The target was a pectinesterase inhibitor domain-containing protein from Sesamum, and the binder was a 66-residue minibinder.

Target sequence: MRSIRFITSIFFIAITFSNNLTPFITYAASEPNKNVTKEFITGICTKTSNPSLCLDVLKDLIGHPLASTTFSTLVVRPMTAAESRARRTHKMLQDMYRGLIDPSSEVRDRYQRCLLGYDDVIKFLANAKRYMRKNNDKQVKTYASSAMKRADSCDKSFARPPQEPLPLRNANQKFKDLCNIIVVICNKK

Starting binder: MREWTQEQKDFIGDIAYEAMIALGMKPKISDEVEEEILKYLEDLNDPDDIRAAAIEWVKQYKERLA

Predicted complex (target, then binder):
């Protein structure tokens, strides 16, 4: 068992004495300690509120050099997706608000509260991005969590009839799921 | 000396950060690194020139770390 081929210098040195039995270890450019694997990404995503979304968002990091992978490297994709989703949801809310026909003051106030909430979300994500660039995982977590709370407050403003429009509820949920990916990454260190 | 708006700093920071990722670096823009980038760009006004120069700065920075 002996596997010495094209492992990094460290692994080649460590393995030189035992070359009797194969299990044949793959020694291509991709090694367990060298590149981000699908298993690494799956380990993060199983802890998120939407593992399928998480896998989809992080899949492009598979193959990225592990030595240069930080929490910030992992956060970039879900941060970008969250920012884009927030802006689209804000636009959706503007369109819904403009399209209201003779609404009660309570209904008008709900949409206004959601709009103000997403104004805050956009500011919180801008702050989270600034702290992401500084590798400050605690502040990234704080601002992503604050953004999640604003989307949740928008959902809760519809606790009484008339019911929240399904497109808005789905948009809020996807946004919260994206922020949850960020929070989970910040917790893993 | 030059006063940058926060929006301009975010534009520059995003470009430099993505450049660091693309070059395989551990991406980080400390306050000190941000100050160096902003000083390097201080005489540029065209967004395309700022983008190109920020990327060039990151390439030079990577070589300093090597």
């Amino acid at each position: 068992m002996r596997s010495i081929r094209f492992i990094t210098s460290i692994f080649f040195i460590a393995i030189t004495f035992s070359n009797n039995l194969t299990p044949f270890i793959t020694y291509a450019a991709s090694e367990p300690n060298k590149n981000v694997t699908k298993e690494f990404i799956t380990g993060i995503c199983t802890k998120t509120s939407n593992p399928s979304l998480c896998l989809d968002v992080l899949k492009d990091l598979i193959g990225h050099p592990l030595a240069s992978t930080t929490f910030s490297t992992l956060v970039v994709r879900p941060m970008t997706a969250a920012e884009s989703r927030a802006r689209r949801t804000h636009k959706m809310l503007q369109d819904m608000y403009r399209g209201l026909i003779d609404p009660s003051s309570e209904v008008r106030d709900r949409y206004q509260r959601c709009l103000l909430g997403y104004d805050d979300v956009i500011k919180f994500l801008a702050n989270a991005k600034r702290y992401m660039r500084k590798n400050n995982d605690k502040q990234v977590k704080t601002y992503a969590s604050s953004a999640m709370k604003r989307a949740d407050s928008c959902d809760k403003s519809f606790a009484r009839p008339p019911q929240e429009p399904l497109p808005l509820r789905n948009a809020n949920q996807k946004f919260k799921d994206l922020c949850n990916i960020i929070v989970v990454i910040c917790n893993k260190k | 000396m030059r006063e940058w708006t926060q929006e301009q700093k975010d534009f520059i920071g995003d470009i430099a950060y993505e450049a660091m990722i693309a070059l395989g670096m551990k991406p980080k823009i400390s306050d000190e690194v941000e100050e160096e980038i902003l000083k390097y760009l201080e005489d540029l006004n065209d967004p395309d020139d700022i983008r190109a120069a920020a990327i060039e700065w990151v390439k030079q920075y990577k070589e300093r770390l090597a």

The site comprised two stretches of the target. One included loop residues His64, Ser68 and Thr70 and helical residues Ser72, Thr73, Val76 and Arg77. The other was strongly basic, with Lys129, Arg130, Met132, Arg133 and Lys134 in a helix and Asn135 just beyond it. The binder met this surface with its first helix, the following loop and the start of its second helix. All structures here were modeled, so every effect on binding is a prediction rather than a measurement.

Variant Y17Q was predicted to be strongly affinity-enhancing. In the binder's first helix, Tyr17 had hydrogen-bonded to target Ser72 and rested against Val76, Met132 and Arg133. Glutamine stayed against Val76 and Arg133 and hydrogen-bonded to the Met132 backbone. Nearby, binder Ile21 gained a backbone hydrogen bond to target His64, while binder Pro27 traded its bond to target Asn135 for contact with Ser72. The smaller, more flexible side chain may have fitted this space more easily. This variant became the running best.

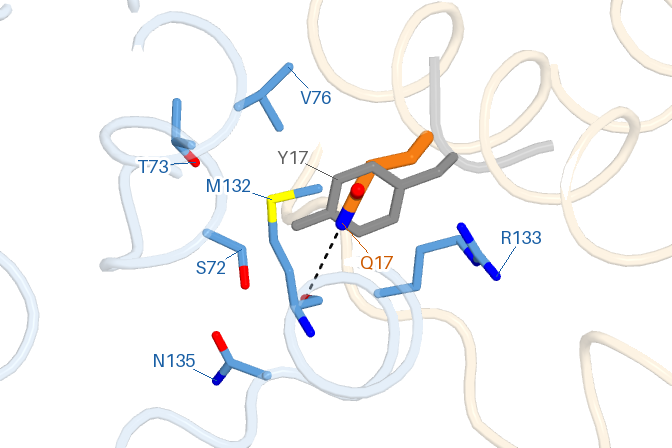
Y17Q is shown with the old side chain in gray, the new one in orange, and target Ser72, Thr73, Val76, Met132, Arg133 and Asn135 in blue. Throughout, dashed lines are the polar contacts of just the one model drawn; a bond that most other predictions lack is treated as absent in the text.

In the event of I37L, affinity was expected to decrease sharply. Binder Ile37, in the second helix, had no stable contact with the target, yet the variant could not be placed reliably. The contacts did not explain this, although leucine's different branching might have disturbed the binder's own packing.

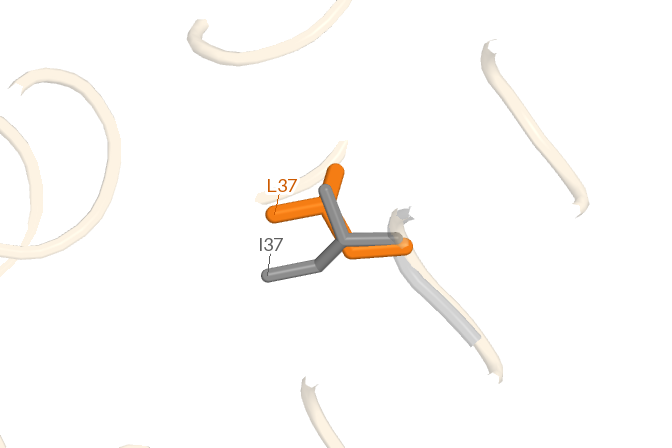
I37L is laid onto the earlier pose, with no target residue close enough to draw.

Once D14P was made, the binder was predicted to grip the target far more loosely than the running best did. Asp14, in the first helix, had formed salt bridges with target Lys129 and Arg133, and no dependable binding arrangement emerged with proline. Proline removes the charge and also lacks the backbone NH that a helix needs, so either defect could have contributed.

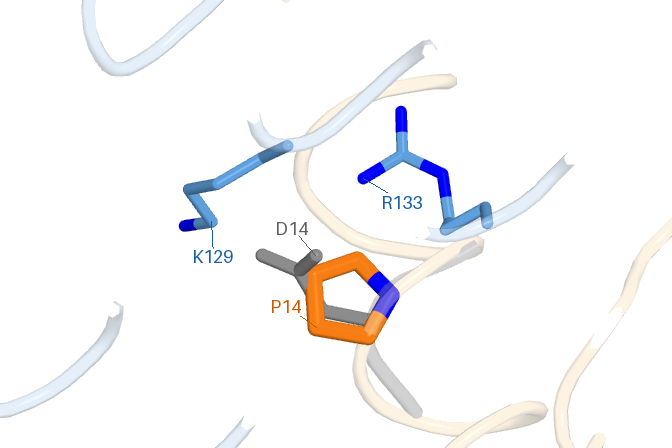
D14P is overlaid on the earlier pose beside target Lys129 and Arg133.

Relative to the running best, E18A made for a much poorer predicted binder. In the running best, Glu18 of the first helix formed a salt bridge with target Arg77. With alanine, the binder's placement became uncertain. Because alanine suits helices well, the loss of the acidic group seemed a likelier cause than damage to the fold.

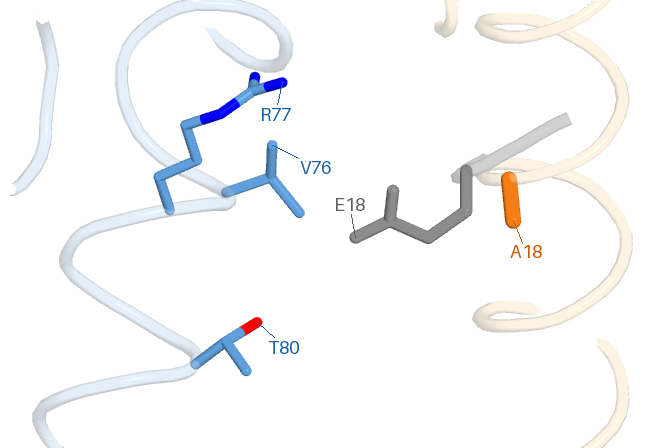
E18A is shown with target Val76, Arg77 and Thr80.

Under L44K, modeled binding was better. Neither leucine nor lysine at this binder loop position made lasting contact with the target, so the interface offered no explanation. A charged side chain may simply have suited the loop better than a hydrophobic one. The replacement was kept, making Y17Q+L44K the running best.

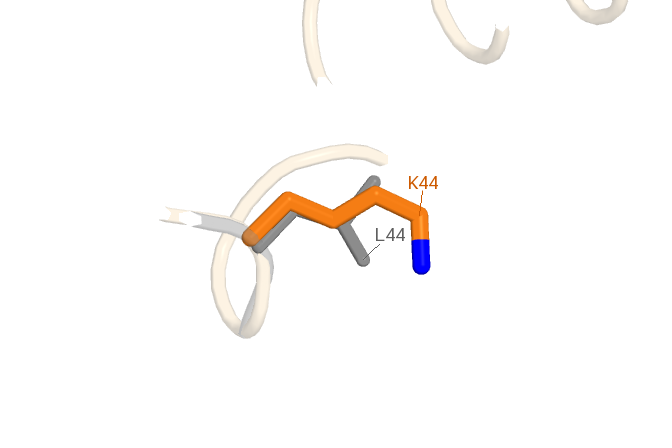
L44K is shown with no target residue near enough to appear.

When introduced into this binder, M25H severely impaired predicted binding. Loop residue Met25 had only grazed target His64 and Ser68, and histidine grazed Ser68 alone. The larger changes lay around it. Binder Pro27 gained contact with target Thr70, but binder Gln17, Ile21 and Gly24 lost their hydrogen bonds to target Met132, His64 and Ser68, respectively. This suggested that a residue with little contact of its own could still help position its neighbors.

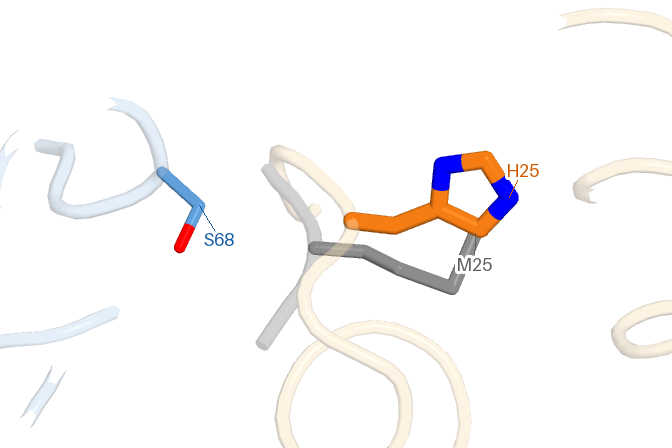
M25H is shown beside target Ser68.

Variant S30I was computed to be strongly affinity-lowering. Ser30 sat in the loop just before the binder's second helix and had no persistent target contact, and the isoleucine variant gave no trustworthy complex. Serine often caps the start of a helix through its hydroxyl, which isoleucine cannot do, but the contacts could not confirm that explanation.

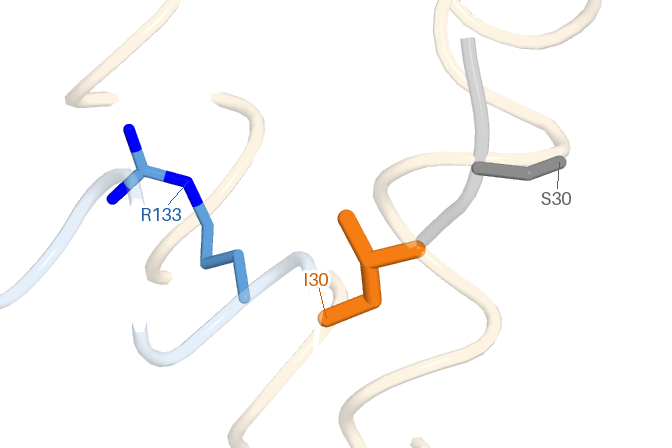
S30I is laid onto the earlier pose near target Arg133.

In the event of I29K, a steep fall in affinity was predicted. Binder loop residue Ile29 had made a backbone-to-backbone hydrogen bond with target Arg133, whereas the lysine variant had no well-defined position on the target. Lysine could in principle make the same bond, so the trouble plausibly came from putting a positive side chain beside a basic patch.

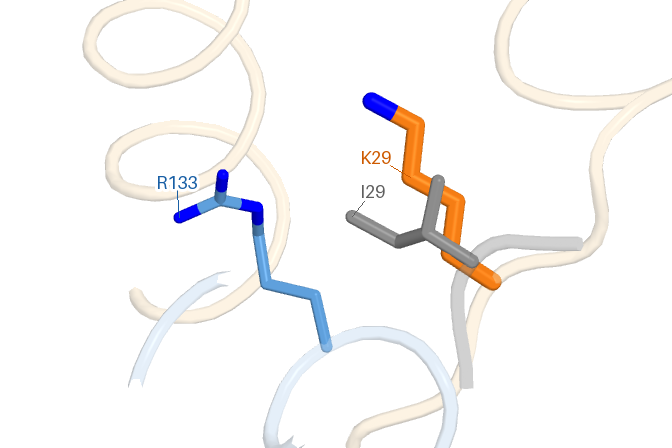
I29K is superimposed on the earlier pose next to target Arg133.

Once K26S was made, the binder was expected to hold the target much more loosely than the running best did. Lys26, in the binder's loop, had lain against target Ser68, while serine only brushed Ser68 and Thr70. Binder Asp10 also lost its packing against target Arg130, binder Gln17 lost its bond to the target Met132 backbone, and binder Asp14 came close to the like-charged target Glu83. Lysine's long side chain may have been a support that kept the wider interface aligned.

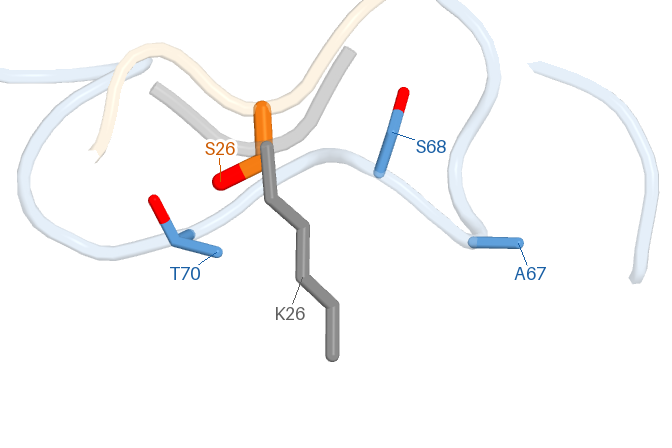
K26S is shown with target Ala67, Ser68 and Thr70.

Relative to the running best, G13E gave a far poorer binder in the predictions. Gly13, in the first helix, had made only glancing contact with target Arg133, and with glutamate no convincing complex was found. An acid might look attractive beside so many basic residues, but there was probably too little room for its side chain.

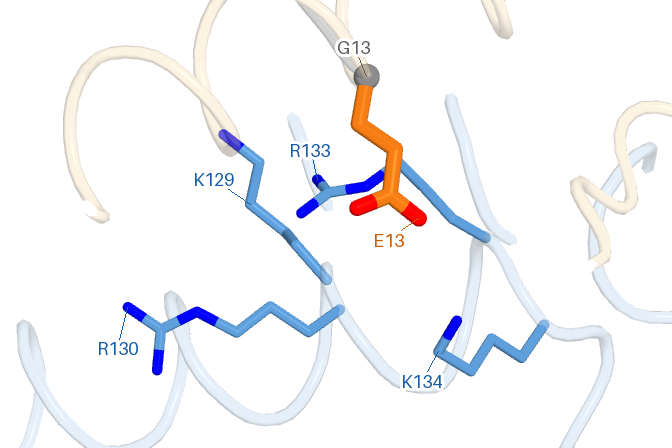
G13E is laid onto the earlier pose with target Lys129, Arg130, Arg133 and Lys134.

Under Q17F, predicted binding was better. Binder Gln17 had packed against target Val76, Met132 and Arg133 and hydrogen-bonded to the Met132 backbone. Phenylalanine gave up that bond and settled against Ser72, Met132 and Arg133, while binder Pro27 left target Ser72 and recovered its backbone bond to Asn135. A nonpolar ring against methionine and arginine apparently more than repaid the lost hydrogen bond. The running best now carried Phe17 and Lys44.

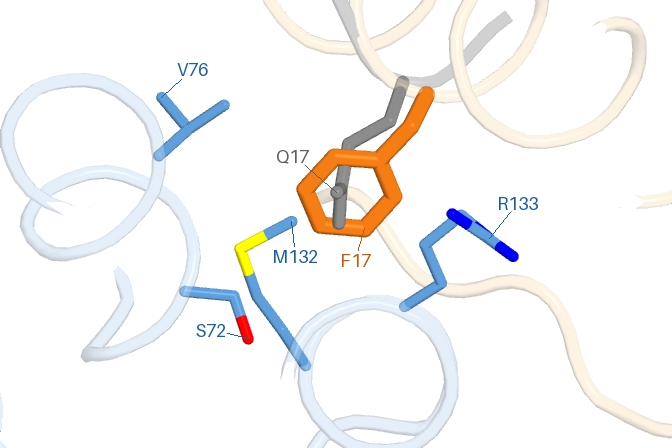
Q17F is shown among target Ser72, Val76, Met132 and Arg133.

When introduced into this binder, F17Y greatly impaired modeled binding. The restored tyrosine hydrogen-bonded to target Ser72 and the Met132 backbone and touched Val76, Met132 and Arg133. However, binder Glu18 lost its salt bridge to target Arg77, and binder Ile21 lost contact with target Thr73. Tyrosine differs from phenylalanine only by a hydroxyl and had also fared worse than glutamine, so accommodating that group at the tip of a rigid ring probably cost more than its hydrogen bonds returned.

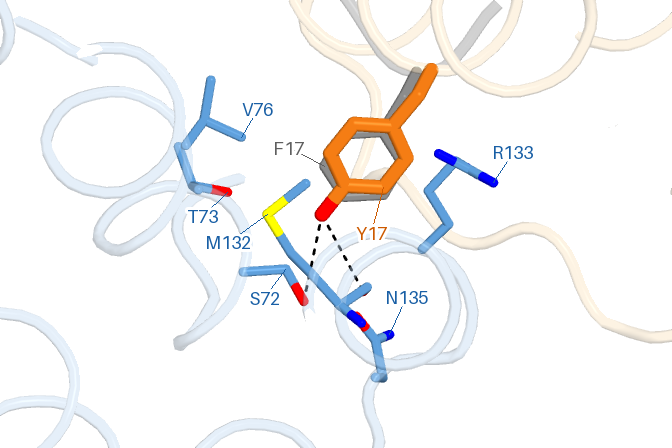
F17Y is shown with target Ser72, Thr73, Val76, Met132, Arg133 and Asn135.

Variant D10E was predicted to be affinity-lowering. In the first helix, glutamate preserved the salt bridges that Asp10 had made with target Arg130 and Arg133, and it added packing against Arg130. Binder Gln6, however, lost its own contact with that arginine. With the charge unchanged, the extra length seemed to interfere with a neighbor.

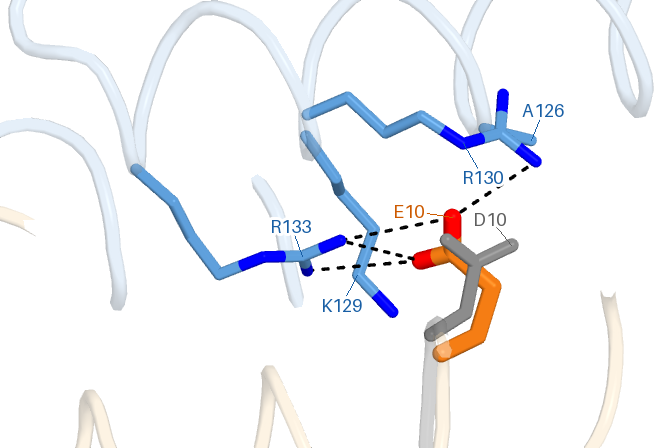
D10E is shown with target Ala126, Lys129, Arg130 and Arg133.

In the event of E18D, affinity was expected to stay about where it was. The shorter aspartate lost the salt bridge from binder Glu18 to target Arg77 and only skimmed Val76. That bridge therefore appeared dispensable. Taken with the alanine result, this hinted that a negative charge near Arg77 mattered more than direct pairing. The running best kept Glu18.

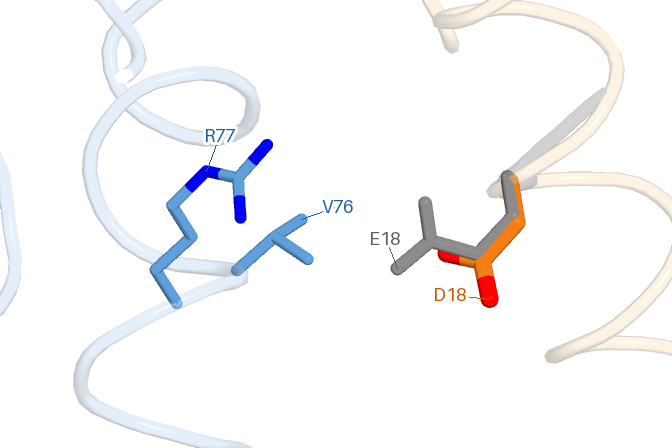
E18D is shown beside target Val76 and Arg77.

Once D31N was made, the binder was predicted to grip about as tightly as the running best did. At the start of the second helix, the salt bridge from Asp31 to target Lys134 became a hydrogen bond from asparagine. A neutral polar partner of similar size seemed sufficient, though Asp31 was retained.

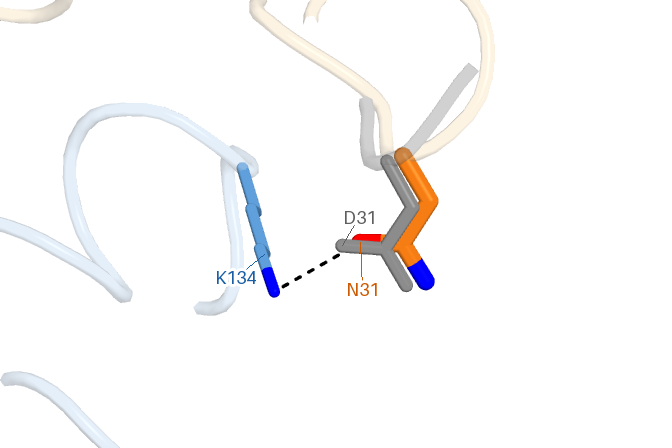
D31N is shown next to target Lys134.

Relative to the running best, D14Y produced a much weaker predicted binder. The salt bridges from binder Asp14 to target Lys129 and Arg133 gave way to a faint contact with Arg133. The binder shifted on the target, and its Ile21 came away from target Thr73. As with proline, the missing carboxylate was a likely cause, here perhaps compounded by bulk.

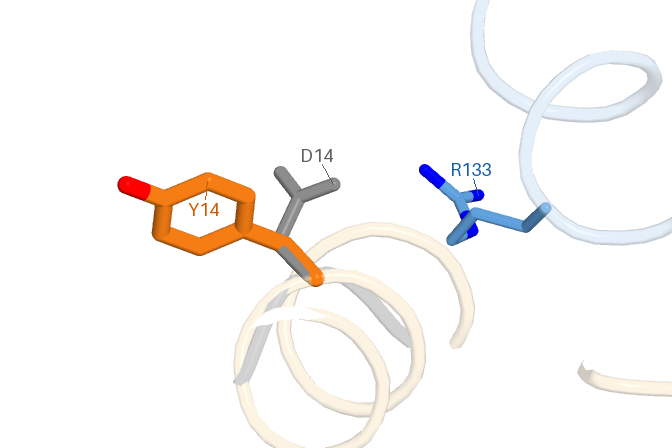
D14Y is shown near target Arg133, with the old binder laid onto the new pose.

Under D14W, computed binding was far worse. In place of the salt bridges of binder Asp14, tryptophan packed against target Val76, Met79, Lys129 and Met132 and hydrogen-bonded to Thr80. The binder again moved. Its Glu18 exchanged the bridge to target Arg77 for a hydrogen bond to Thr80, and its Gln6 and Lys28 lost contact with target Arg130 and Asn135, respectively. Even extensive new packing apparently could not replace the charge pairing at this position.

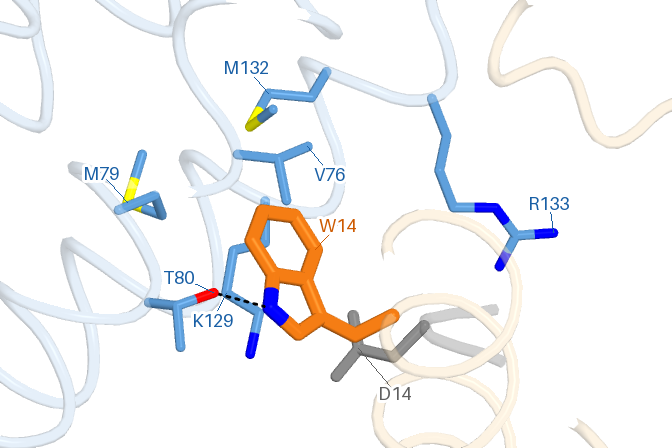
D14W is shown with target Val76, Met79, Thr80, Lys129, Met132 and Arg133.

The best design overall was Y17F+L44K relative to the start, with position 17 reached by way of glutamine. It was predicted to bind far better than the starting binder, and its interface was modeled with confidence.

Final binder: MREWTQEQKDFIGDIAFEAMIALGMKPKISDEVEEEILKYLEDKNDPDDIRAAAIEWVKQYKERLA

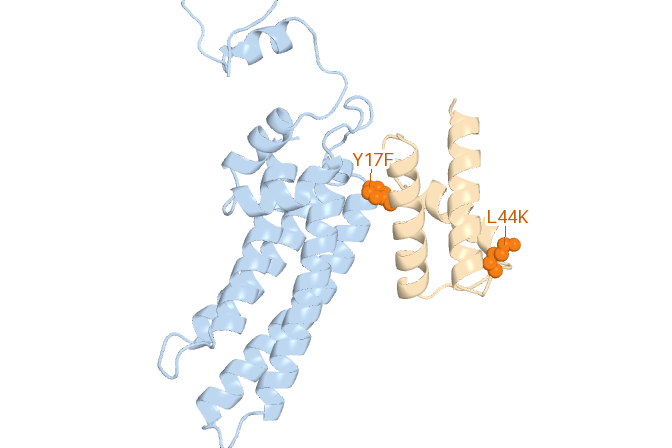
The whole final complex is shown with the target in pale blue, the binder in pale orange, and the side chains that differ from the start as orange spheres.

The predictions favored a binder whose first helix presented short acidic side chains to the target's basic patch, with Asp10 meeting target Arg130 and Arg133, and Asp14 meeting target Lys129 and Arg133. At binder position 17, against target Ser72, Met132 and Arg133, they preferred phenylalanine, then glutamine, with tyrosine well behind. Binder position 18 accepted either acid, and position 31 accepted aspartate or asparagine opposite target Lys134. Binder Gln6 packed against target Arg130, and binder Ile21 against target Thr73 and Val76, though neither was varied.

In the binder's loop, the favored design made backbone hydrogen bonds from Gly24, Pro27 and Ile29 to target Ser68, Asn135 and Arg133, respectively, and kept the long side chains of Met25 and Lys26. Among binder residues without steady target contact, the predictions preferred Ser30, Ile37 and Lys44 to the alternatives tried. They argued against lengthening binder Asp10, putting glutamate in place of Gly13, placing proline or an aromatic ring at position 14, adding a hydroxyl to Phe17, trimming position 18 to alanine, or bringing lysine to position 29.